**Computed interface of a nanobody on an AA1-like domain-containing protein**

The surface covered by the binder is a mixed one. Its centre is a greasy, aromatic patch, with Phe92 and its neighbours from Asn90 to His94 lying in strands and Phe89 in the adjoining loop. Around this patch sit the loop residues Leu17 to Thr19, the acidic Asp39 beside Gly40, the stretch from Asn77 to Phe80, the strand residue Trp118, and Tyr121, the last residue of the chain. The target is an AA1-like domain-containing protein from leotiomyceta, and the binder is a nanobody (VHH), a single antibody domain that reads its target mainly through three loops, CDR1 to CDR3. All structures and binding outcomes described here were computed; none was measured in an experiment. Numbering is sequential along each chain shown.

Target sequence: MQFTTALMATLMAGTSLATINFGKARYDSGNVDVAIWIDGENACTYVYQGHNNPCDFNGGKFQAQNGFKYTVKDCGNSAFHLENADGSFNSFAHFNPYNNAGSGCANSQGRYHVDQEWSFY

Starting binder sequence: QVQLQESGGGLVQAGGSLRLSCAASGRTSSISFMGWFRQAPGKEREFVAAISISSGATNYADSVKGRFTISRDNAKNTVYLQMNSLKPEDTAVYYCAAKVRLSRNDSEYYWGQGTQVTVSS

Predicted starting complex, target first:
């Protein structure tokens, strides 16, 4: 029972076991996006999660580069965490700052860099 | 590898209390969080509670908030689930879980064998 259940839980929950990074994309114009990306991917290709409270943008929901959908919860407090697409608990945020996790970035809106603030794992 | 051993299950009257324990052994330094899931007959395994190993932050399923408390003994690699105001619908096999970070971008769940909690009306 436990062996079957453990395997099914890992596969069925739609659970991604990747580390997800969270931070800010800071444009030379002064605009700031909330940025989310899979650890090890180019932070310049971040997933946009609004300009302000990320829990308010699209109800906290986003789709990462690996195709899995997640929800950020409890933004701005110590319980900051990630949920899987089915609403189950995925992971807590860990304060993990790293300036210029993406540097020399550019797109049609201008030049920017990405600063990391938190990682979910 | 991480091994998890649950204890503390049993039969209890509605309105009563029970305390579950889960001792982790093996390569415990890589555990990001520990928690509890439960499975009632004929139902999917569901999340109950989690605690971050590094920060002590907690998260609870809505159905148990205010009644259950997860805590950790720093010295013993043991987590506890204090279950108060128990209801018949809390009857289930309770599984301890640990999310272990195997590498920067790879994690895995480890599961205990489960402990039965039965709440009679």
């Amino acid at each position: 029972m436990q062996f079957t259940t453990a395997l099914m839980a890992t596969l069925m929950a739609g659970t991604s076991l990747a580390t997800i990074n969270f931070g800010k994309a800071r444009y030379d114009s002064g605009n700031v996006d909330v940025a989310i990306w899979i650890d090890g991917e180019n932070a310049c290709t971040y997933v946009y999660q609004g300009h302000n409270n990320p829990c308010d943008f699209n109800g906290g929901k986003f789709q990462a580069q690996n195709g899995f959908k997640y929800t950020v919860k409890d933004c701005g407090n110590s319980a900051f965490h990630l949920e899987n697409a089915d609403g189950s608990f995925n992971s807590f945020a860990h304060f993990n700052p790293y300036n210029n996790a993406g540097s020399g970035c550019a797109n049609s809106q201008g030049r920017y860099h990405v600063d990391q603030e938190w990682s979910f794992y | 590898q991480v091994q998890l051993q649950e204890s503390g299950g049993g039969l209890v009257q509605a309105g009563g209390s029970l305390r579950l324990s889960c001792a982790a052994s093996g390569r415990t330094s890589s555990i990001s969080f520990m928690g509890w899931f439960r499975q009632a007959p004929g139902k999917e395994r569901e999340f109950v509670a989690a605690i971050s190993i590094s920060s002590g932050a907690t998260n609870y399923a809505d159905s148990v908030k205010g009644r259950f408390t997860i805590s950790r003994d720093n010295a013993k690699n043991t987590v506890y689930l204090q279950m108060n105001s128990l209801k018949p619908e809390d009857t289930a096999v309770y599984y301890c879980a640990a999310k272990v970070r195997l590498s920067r971008n790879d994690s895995e769940y480890y599961w205990g064998q489960g402990t039965q909690v039965t709440v009679s009306s």

In the starting model, binder residues Phe33 (CDR1), Phe47 (framework), and Ala50, Ser52, Ala57 and Asn59 (CDR2) lay on the aromatic patch. Ser32 and Arg101 packed against target Tyr121. In CDR3, Lys99 hydrogen-bonded to the backbone of Asn90, Arg104 formed a salt bridge with Asp39, Asn105 hydrogen-bonded to the backbone of Asp39, and Tyr109 lay on Leu17. Each mutant below was compared with the template, meaning the best design so far.

Mutant 1. The edit was serine 107 to lysine, in CDR3. Ser107 made only a light contact with target Leu17. Applied to this binder, the edit is predicted to be strongly detrimental to binding the target, and the template was kept. The model gave no dependable placement for Lys107. A likely reason is that a long, charged side chain is poorly suited to a spot beside a greasy leucine.

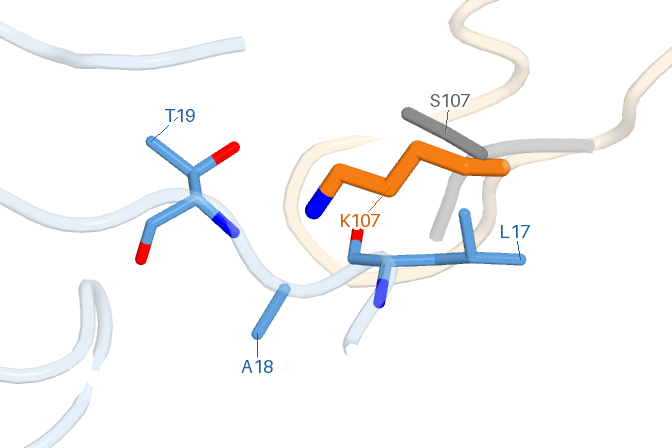
Serine 107 to lysine, with the variant laid onto the earlier design's pose: old side chain gray, new one orange, and target residues Leu17, Ala18 and Thr19 blue. The close-ups each come from a single predicted structure, whose polar contacts are dashed; the text goes by what most predictions agree on, which may be fewer bonds.

Mutant 2. The edit was arginine 101 to leucine, in CDR3. Arg101 packed against the ring of target Tyr121. Once this edit is considered, binding is expected to decrease greatly relative to the template, which stayed as it was. Leu101 could not be placed with confidence. Leucine is shorter and uncharged, so it may have been a weaker partner for the tyrosine.

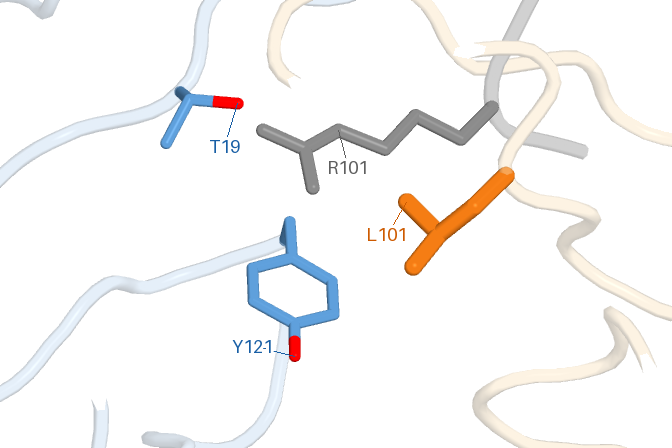
Arginine 101 to leucine, shown with target residues Thr19 and Tyr121.

Mutant 3. The edit was serine 32 to aspartate, in CDR1. Ser32 packed on target Tyr121. As long as aspartate is included, the binder is predicted to underperform the template by a wide margin, so serine was retained. No reliable contacts could be assigned to Asp32. The edit put a larger, negatively charged group where a small, neutral one had fitted, which may explain the loss.

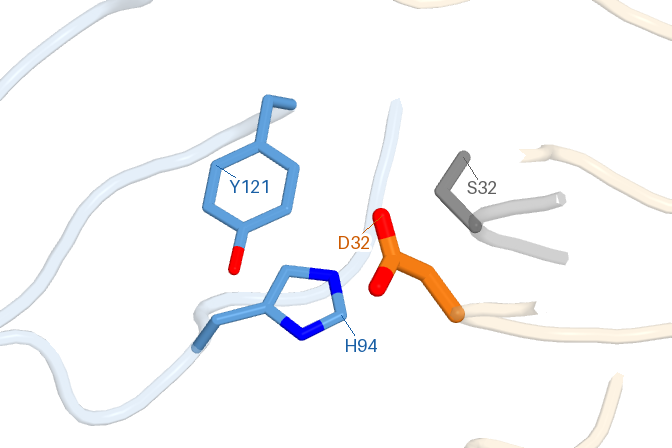
Serine 32 to aspartate, shown with target residues His94 and Tyr121.

Mutant 4. Two CDR1 edits were made together: serine 32 to threonine and phenylalanine 33 to leucine. Ser32 packed on target Tyr121, and Phe33 on Phe89 and Phe92. The double mutant should bind the target less avidly than the template, according to the prediction, and neither edit was carried forward. The positions of both new side chains were uncertain. Losing the aromatic ring at 33 may have weakened packing on the target's phenylalanines, but the pair does not show how much each edit contributed.

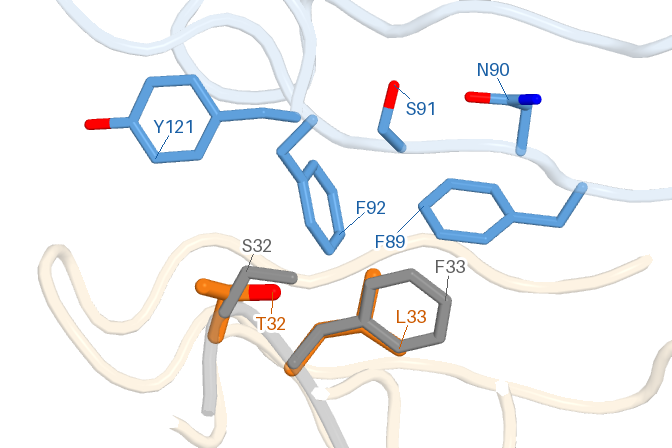
Serine 32 to threonine and phenylalanine 33 to leucine, shown with target residues Phe89, Asn90, Ser91, Phe92 and Tyr121.

Mutant 5. The edit was lysine 99 to aspartate, in CDR3. The Lys99 side chain hydrogen-bonded to the backbone of target Asn90. Summary for this edit: a large predicted setback, with the template unchanged. Asp99 had no trustworthy position in the model. Aspartate is shorter and carries the opposite charge, so it probably could not replace lysine in that bond.

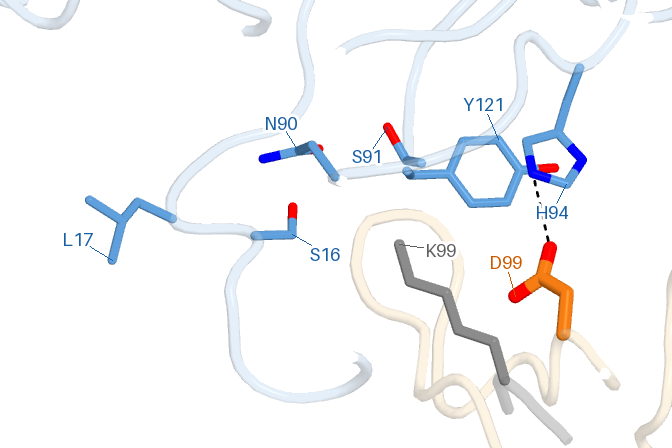
Lysine 99 to aspartate, shown with target residues Ser16, Leu17, Asn90, Ser91, His94 and Tyr121.

Mutant 6. The edit was aspartate 106 to phenylalanine, in CDR3. Asp106 only grazed target Leu17. The edit appears beneficial to predicted binding, and this mutant became the new template. Phe106 packed against Leu17, and the backbone of neighbouring Asn105 gained a hydrogen bond with the backbone of target Thr19. The likely reason is that a greasy ring suits Leu17 better than a charged carboxylate does.

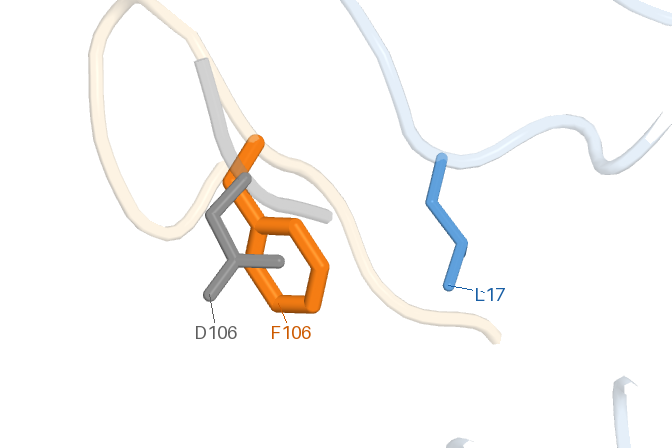
Aspartate 106 to phenylalanine, shown with target residue Leu17.

Mutant 7. The edit was arginine 104 to histidine, in CDR3. The Arg104 side chain formed a salt bridge with target Asp39, while its backbone hydrogen-bonded to Thr19. Applied to this binder, the edit is predicted to be detrimental to binding the target, and arginine stayed in the template. His104 kept the backbone bond to Thr19 but had only a hydrogen bond to Asp39 in place of the salt bridge. Histidine is shorter and often uncharged, so a weaker attraction to the aspartate is the probable cause.

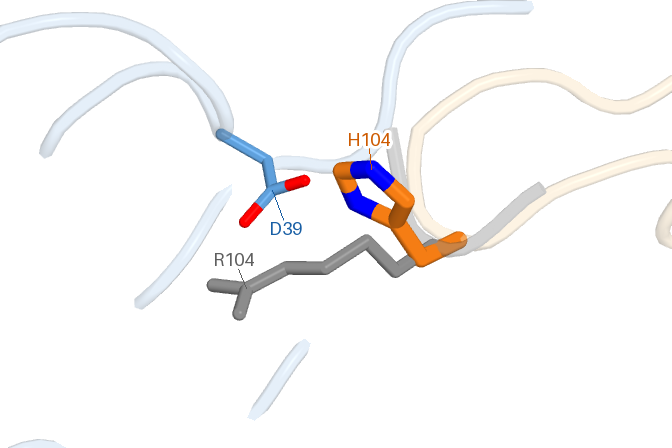
Arginine 104 to histidine, shown with target residue Asp39.

Mutant 8. The edit was tyrosine 109 to phenylalanine, in CDR3. In the current template, Tyr109 made slight contacts with target Ser16, Leu17, Phe89 and Asn90. Once this edit is considered, binding is expected to stay about level with the template, and tyrosine was kept. Phe109 packed on Leu17. The two side chains differ only by a hydroxyl group, which seems to have mattered little here.

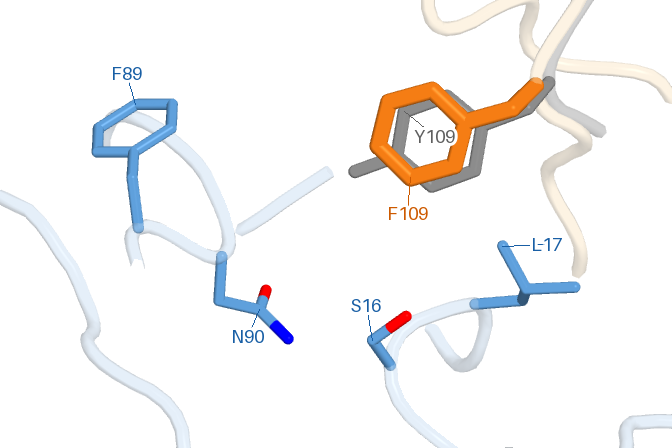
Tyrosine 109 to phenylalanine, shown with target residues Ser16, Leu17, Phe89 and Asn90.

Mutant 9. The edit was serine 54 to histidine, in CDR2. Ser54 lay at the edge of contact with target His94. As long as histidine is included, the binder is predicted to track the template closely, and the edit was not carried forward. His54 packed on His94, a fuller contact than serine had made. The contacts do not explain why this brought no predicted gain.

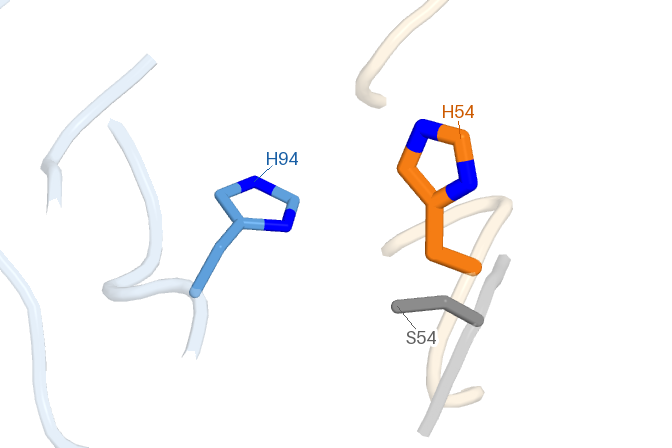
Serine 54 to histidine, shown with target residue His94.

Mutant 10. The edit was phenylalanine 106 to leucine, at the CDR3 position altered earlier. Phe106 packed on target Leu17. The mutant should bind the target about as the template does, by prediction, and phenylalanine was retained. Leu106 touched Leu17 and Thr19 only lightly. Both side chains are greasy, which may be why one could stand in for the other.

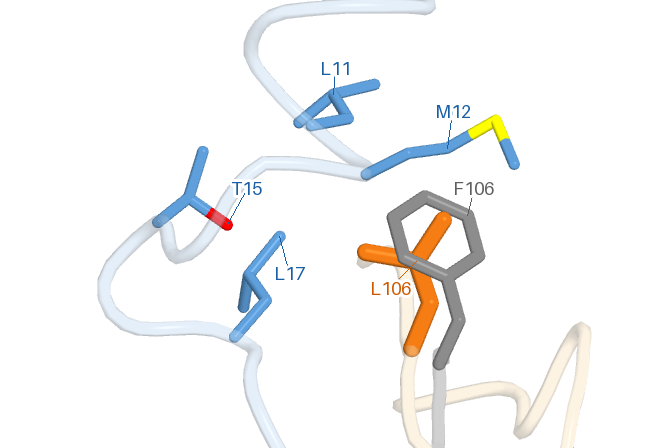
Phenylalanine 106 to leucine, shown with target residues Leu11, Met12, Thr15 and Leu17.

Mutant 11. The edit was alanine 57 to tryptophan, in CDR2. Ala57 packed on target Phe92 alone. Summary for this edit: a predicted improvement, and the mutant became the new template. Trp57 reached Ser78, Ala79, Phe80, Phe92 and Trp118, and binder Ser54 gained a hydrogen bond to His94. The large aromatic side chain probably helped by covering far more of the greasy surface than alanine could.

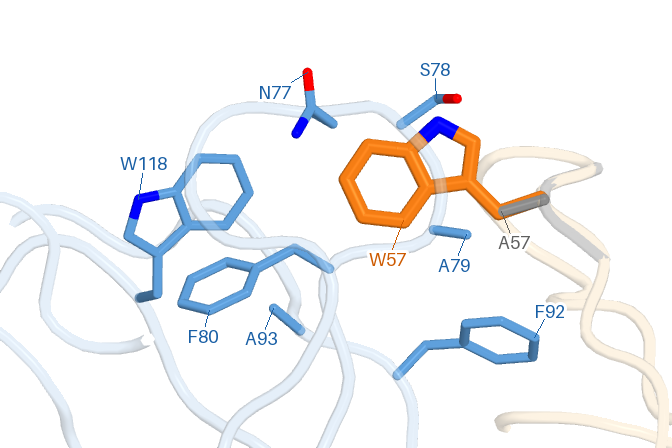
Alanine 57 to tryptophan, shown with target residues Asn77, Ser78, Ala79, Phe80, Phe92, Ala93 and Trp118.

Mutant 12. The edit was tryptophan 57 to phenylalanine. Trp57 packed on the five target residues just listed. The edit appears highly detrimental to predicted binding, and tryptophan stayed. Phe57 kept Ser78 and Phe92 but lost Ala79, Phe80 and Trp118. Hydrogen bonds from Ser32 to the Tyr121 backbone and from Ser54 to His94 also disappeared. The smaller ring probably covers too little of this surface.

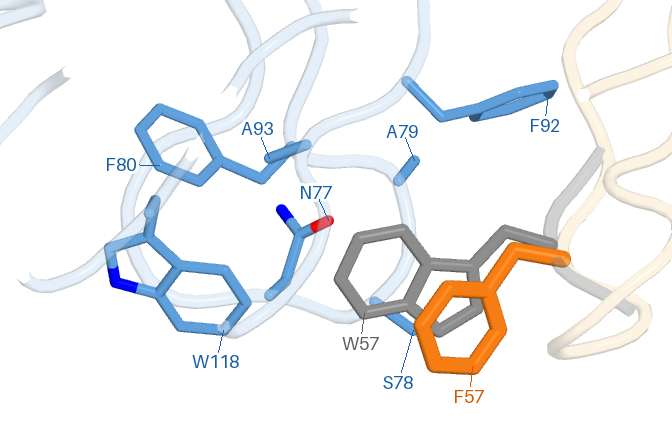
Tryptophan 57 to phenylalanine, shown with target residues Asn77, Ser78, Ala79, Phe80, Phe92, Ala93 and Trp118.

Mutant 13. Two edits were combined: phenylalanine 33 to methionine in CDR1 and tyrosine 109 to glycine in CDR3. Phe33 packed on target Phe89, Ser91 and Phe92, and Tyr109 on Leu17. Applied to this binder, the pair is predicted to be severely detrimental to binding the target, and the template was unchanged. Neither new residue settled into a dependable pose. One edit removed an aromatic ring and the other a whole side chain, so lost packing is plausible, but their shares cannot be separated.

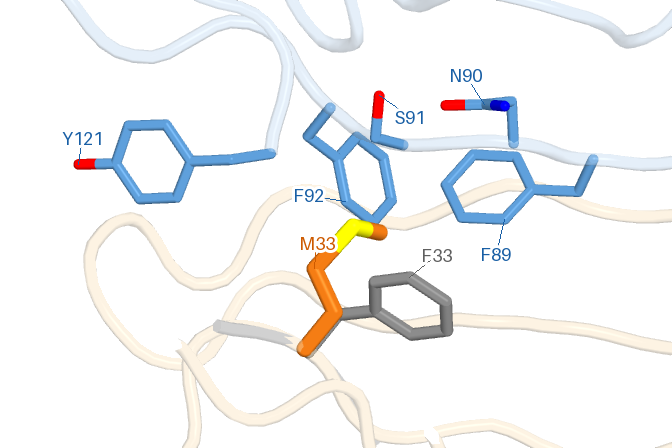
Phenylalanine 33 to methionine, with the variant laid onto the earlier design's pose and target residues Phe89, Asn90, Ser91, Phe92 and Tyr121 drawn.

Mutant 14. Two edits were again combined: serine 32 to valine in CDR1 and asparagine 105 to isoleucine in CDR3. The Ser32 side chain hydrogen-bonded to the backbone of target Tyr121 and packed on that residue. Asn105 hydrogen-bonded to Asp39 and, backbone to backbone, to Thr19. Once both edits are considered, binding is expected to decrease sharply relative to the template, and neither was kept. The new contacts could not be resolved. Both edits replaced polar side chains with greasy ones unable to form such hydrogen bonds, a likely but unseparated cause.

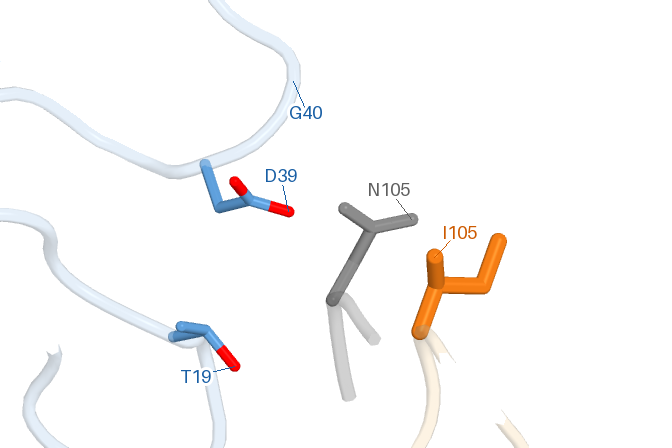
Asparagine 105 to isoleucine, with the variant laid onto the earlier design's pose and target residues Thr19, Asp39 and Gly40 drawn.

Mutant 15. Two CDR3 edits were combined: asparagine 105 to arginine and tyrosine 109 to valine. Asn105 had the bonds to target Asp39 and Thr19 described above, and Tyr109 packed on Leu17. As long as both edits are included, the binder is predicted to outbind the template, and the pair was carried forward. Arg105 kept the backbone bond to Thr19, packed on Asp39 and Gly40, and formed a salt bridge with Asp39. Val109 had no steady contact with the target. The added charge pairing may account for the gain, though the edits were not tested separately.

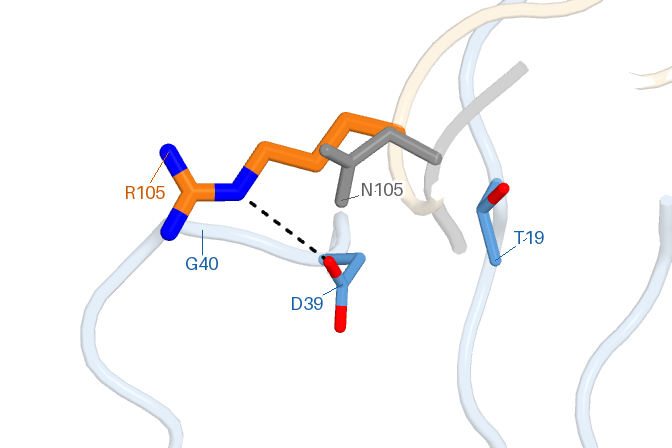
Asparagine 105 to arginine, shown with target residues Thr19, Asp39 and Gly40.

Mutant 16. The edit was serine 32 to leucine, in CDR1. Ser32 still hydrogen-bonded to the backbone of target Tyr121 and packed on it. The mutant should bind the target far less avidly than the template, by prediction, and serine was retained. Leu32 found no well-defined position. Leucine is bulkier and cannot form the side-chain hydrogen bond, which probably counted against it.

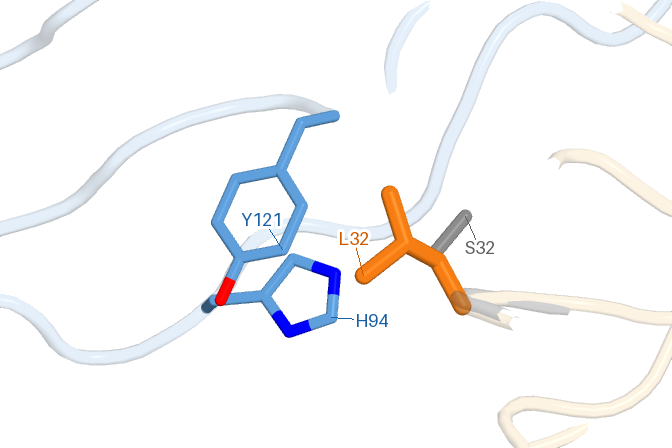
Serine 32 to leucine, with the variant laid onto the earlier design's pose and target residues His94 and Tyr121 drawn.

Mutant 17. The edit was arginine 105 to glutamate, in CDR3. Arg105 held the salt bridge to target Asp39, packed on Asp39 and Gly40, and paired through its backbone with Thr19. Summary for this edit: a large predicted setback, with arginine kept. The model offered no confident contacts for Glu105. Glutamate would place a negative charge near the negative Asp39, so repulsion is the likely reason.

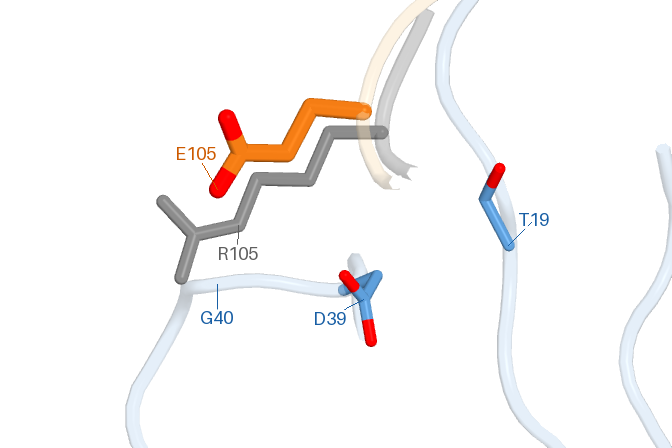
Arginine 105 to glutamate, with the variant laid onto the earlier design's pose and target residues Thr19, Asp39 and Gly40 drawn.

The best design overall was therefore mutant 15. It differs from the start by tryptophan 57, arginine 105, phenylalanine 106 and valine 109, and it is predicted to bind far better than the starting binder.

Final binder sequence: QVQLQESGGGLVQAGGSLRLSCAASGRTSSISFMGWFRQAPGKEREFVAAISISSGWTNYADSVKGRFTISRDNAKNTVYLQMNSLKPEDTAVYYCAAKVRLSRRFSEVYWGQGTQVTVSS

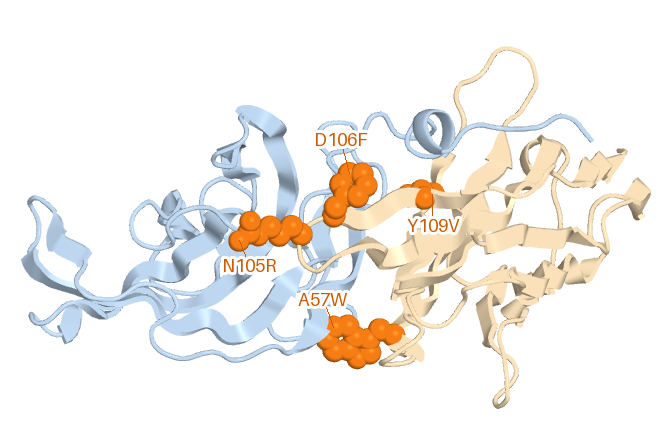
The whole final complex, with the target pale blue, the binder pale orange, and the side chains that differ from the start as orange spheres.

**What this target wants from a binder**

The predictions favor a broad aromatic contact at the centre. Position 57 calls for tryptophan, which spans Ser78 to Phe80, Phe92 and Trp118; phenylalanine fell well short of it. Phenylalanine 33 also looks worth keeping on Phe89 and Phe92, although both of its replacements were tried alongside other edits.

Near Asp39, the predictions favor positive charge. Arginine 104 outperformed histidine, and arginine 105 far outperformed glutamate, although its advantage over asparagine was seen only together with valine 109. Lysine 99, bonded to Asn90, and arginine 101, packed on Tyr121, should also be preserved: aspartate at 99 and leucine at 101 were both predicted to be costly.

Beside Tyr121, position 32 favors small, polar serine. Aspartate and leucine each failed there alone, and threonine and valine failed in pairs. Near Leu17, position 106 favors a greasy side chain, with phenylalanine and leucine about equal, while lysine at 107 is best avoided. Position 109 seems more tolerant: phenylalanine matched tyrosine, and valine was part of an improved pair. Glycine there appeared only in a failed pair, so its own effect remains unknown. At position 54, histidine offered no predicted advantage over serine.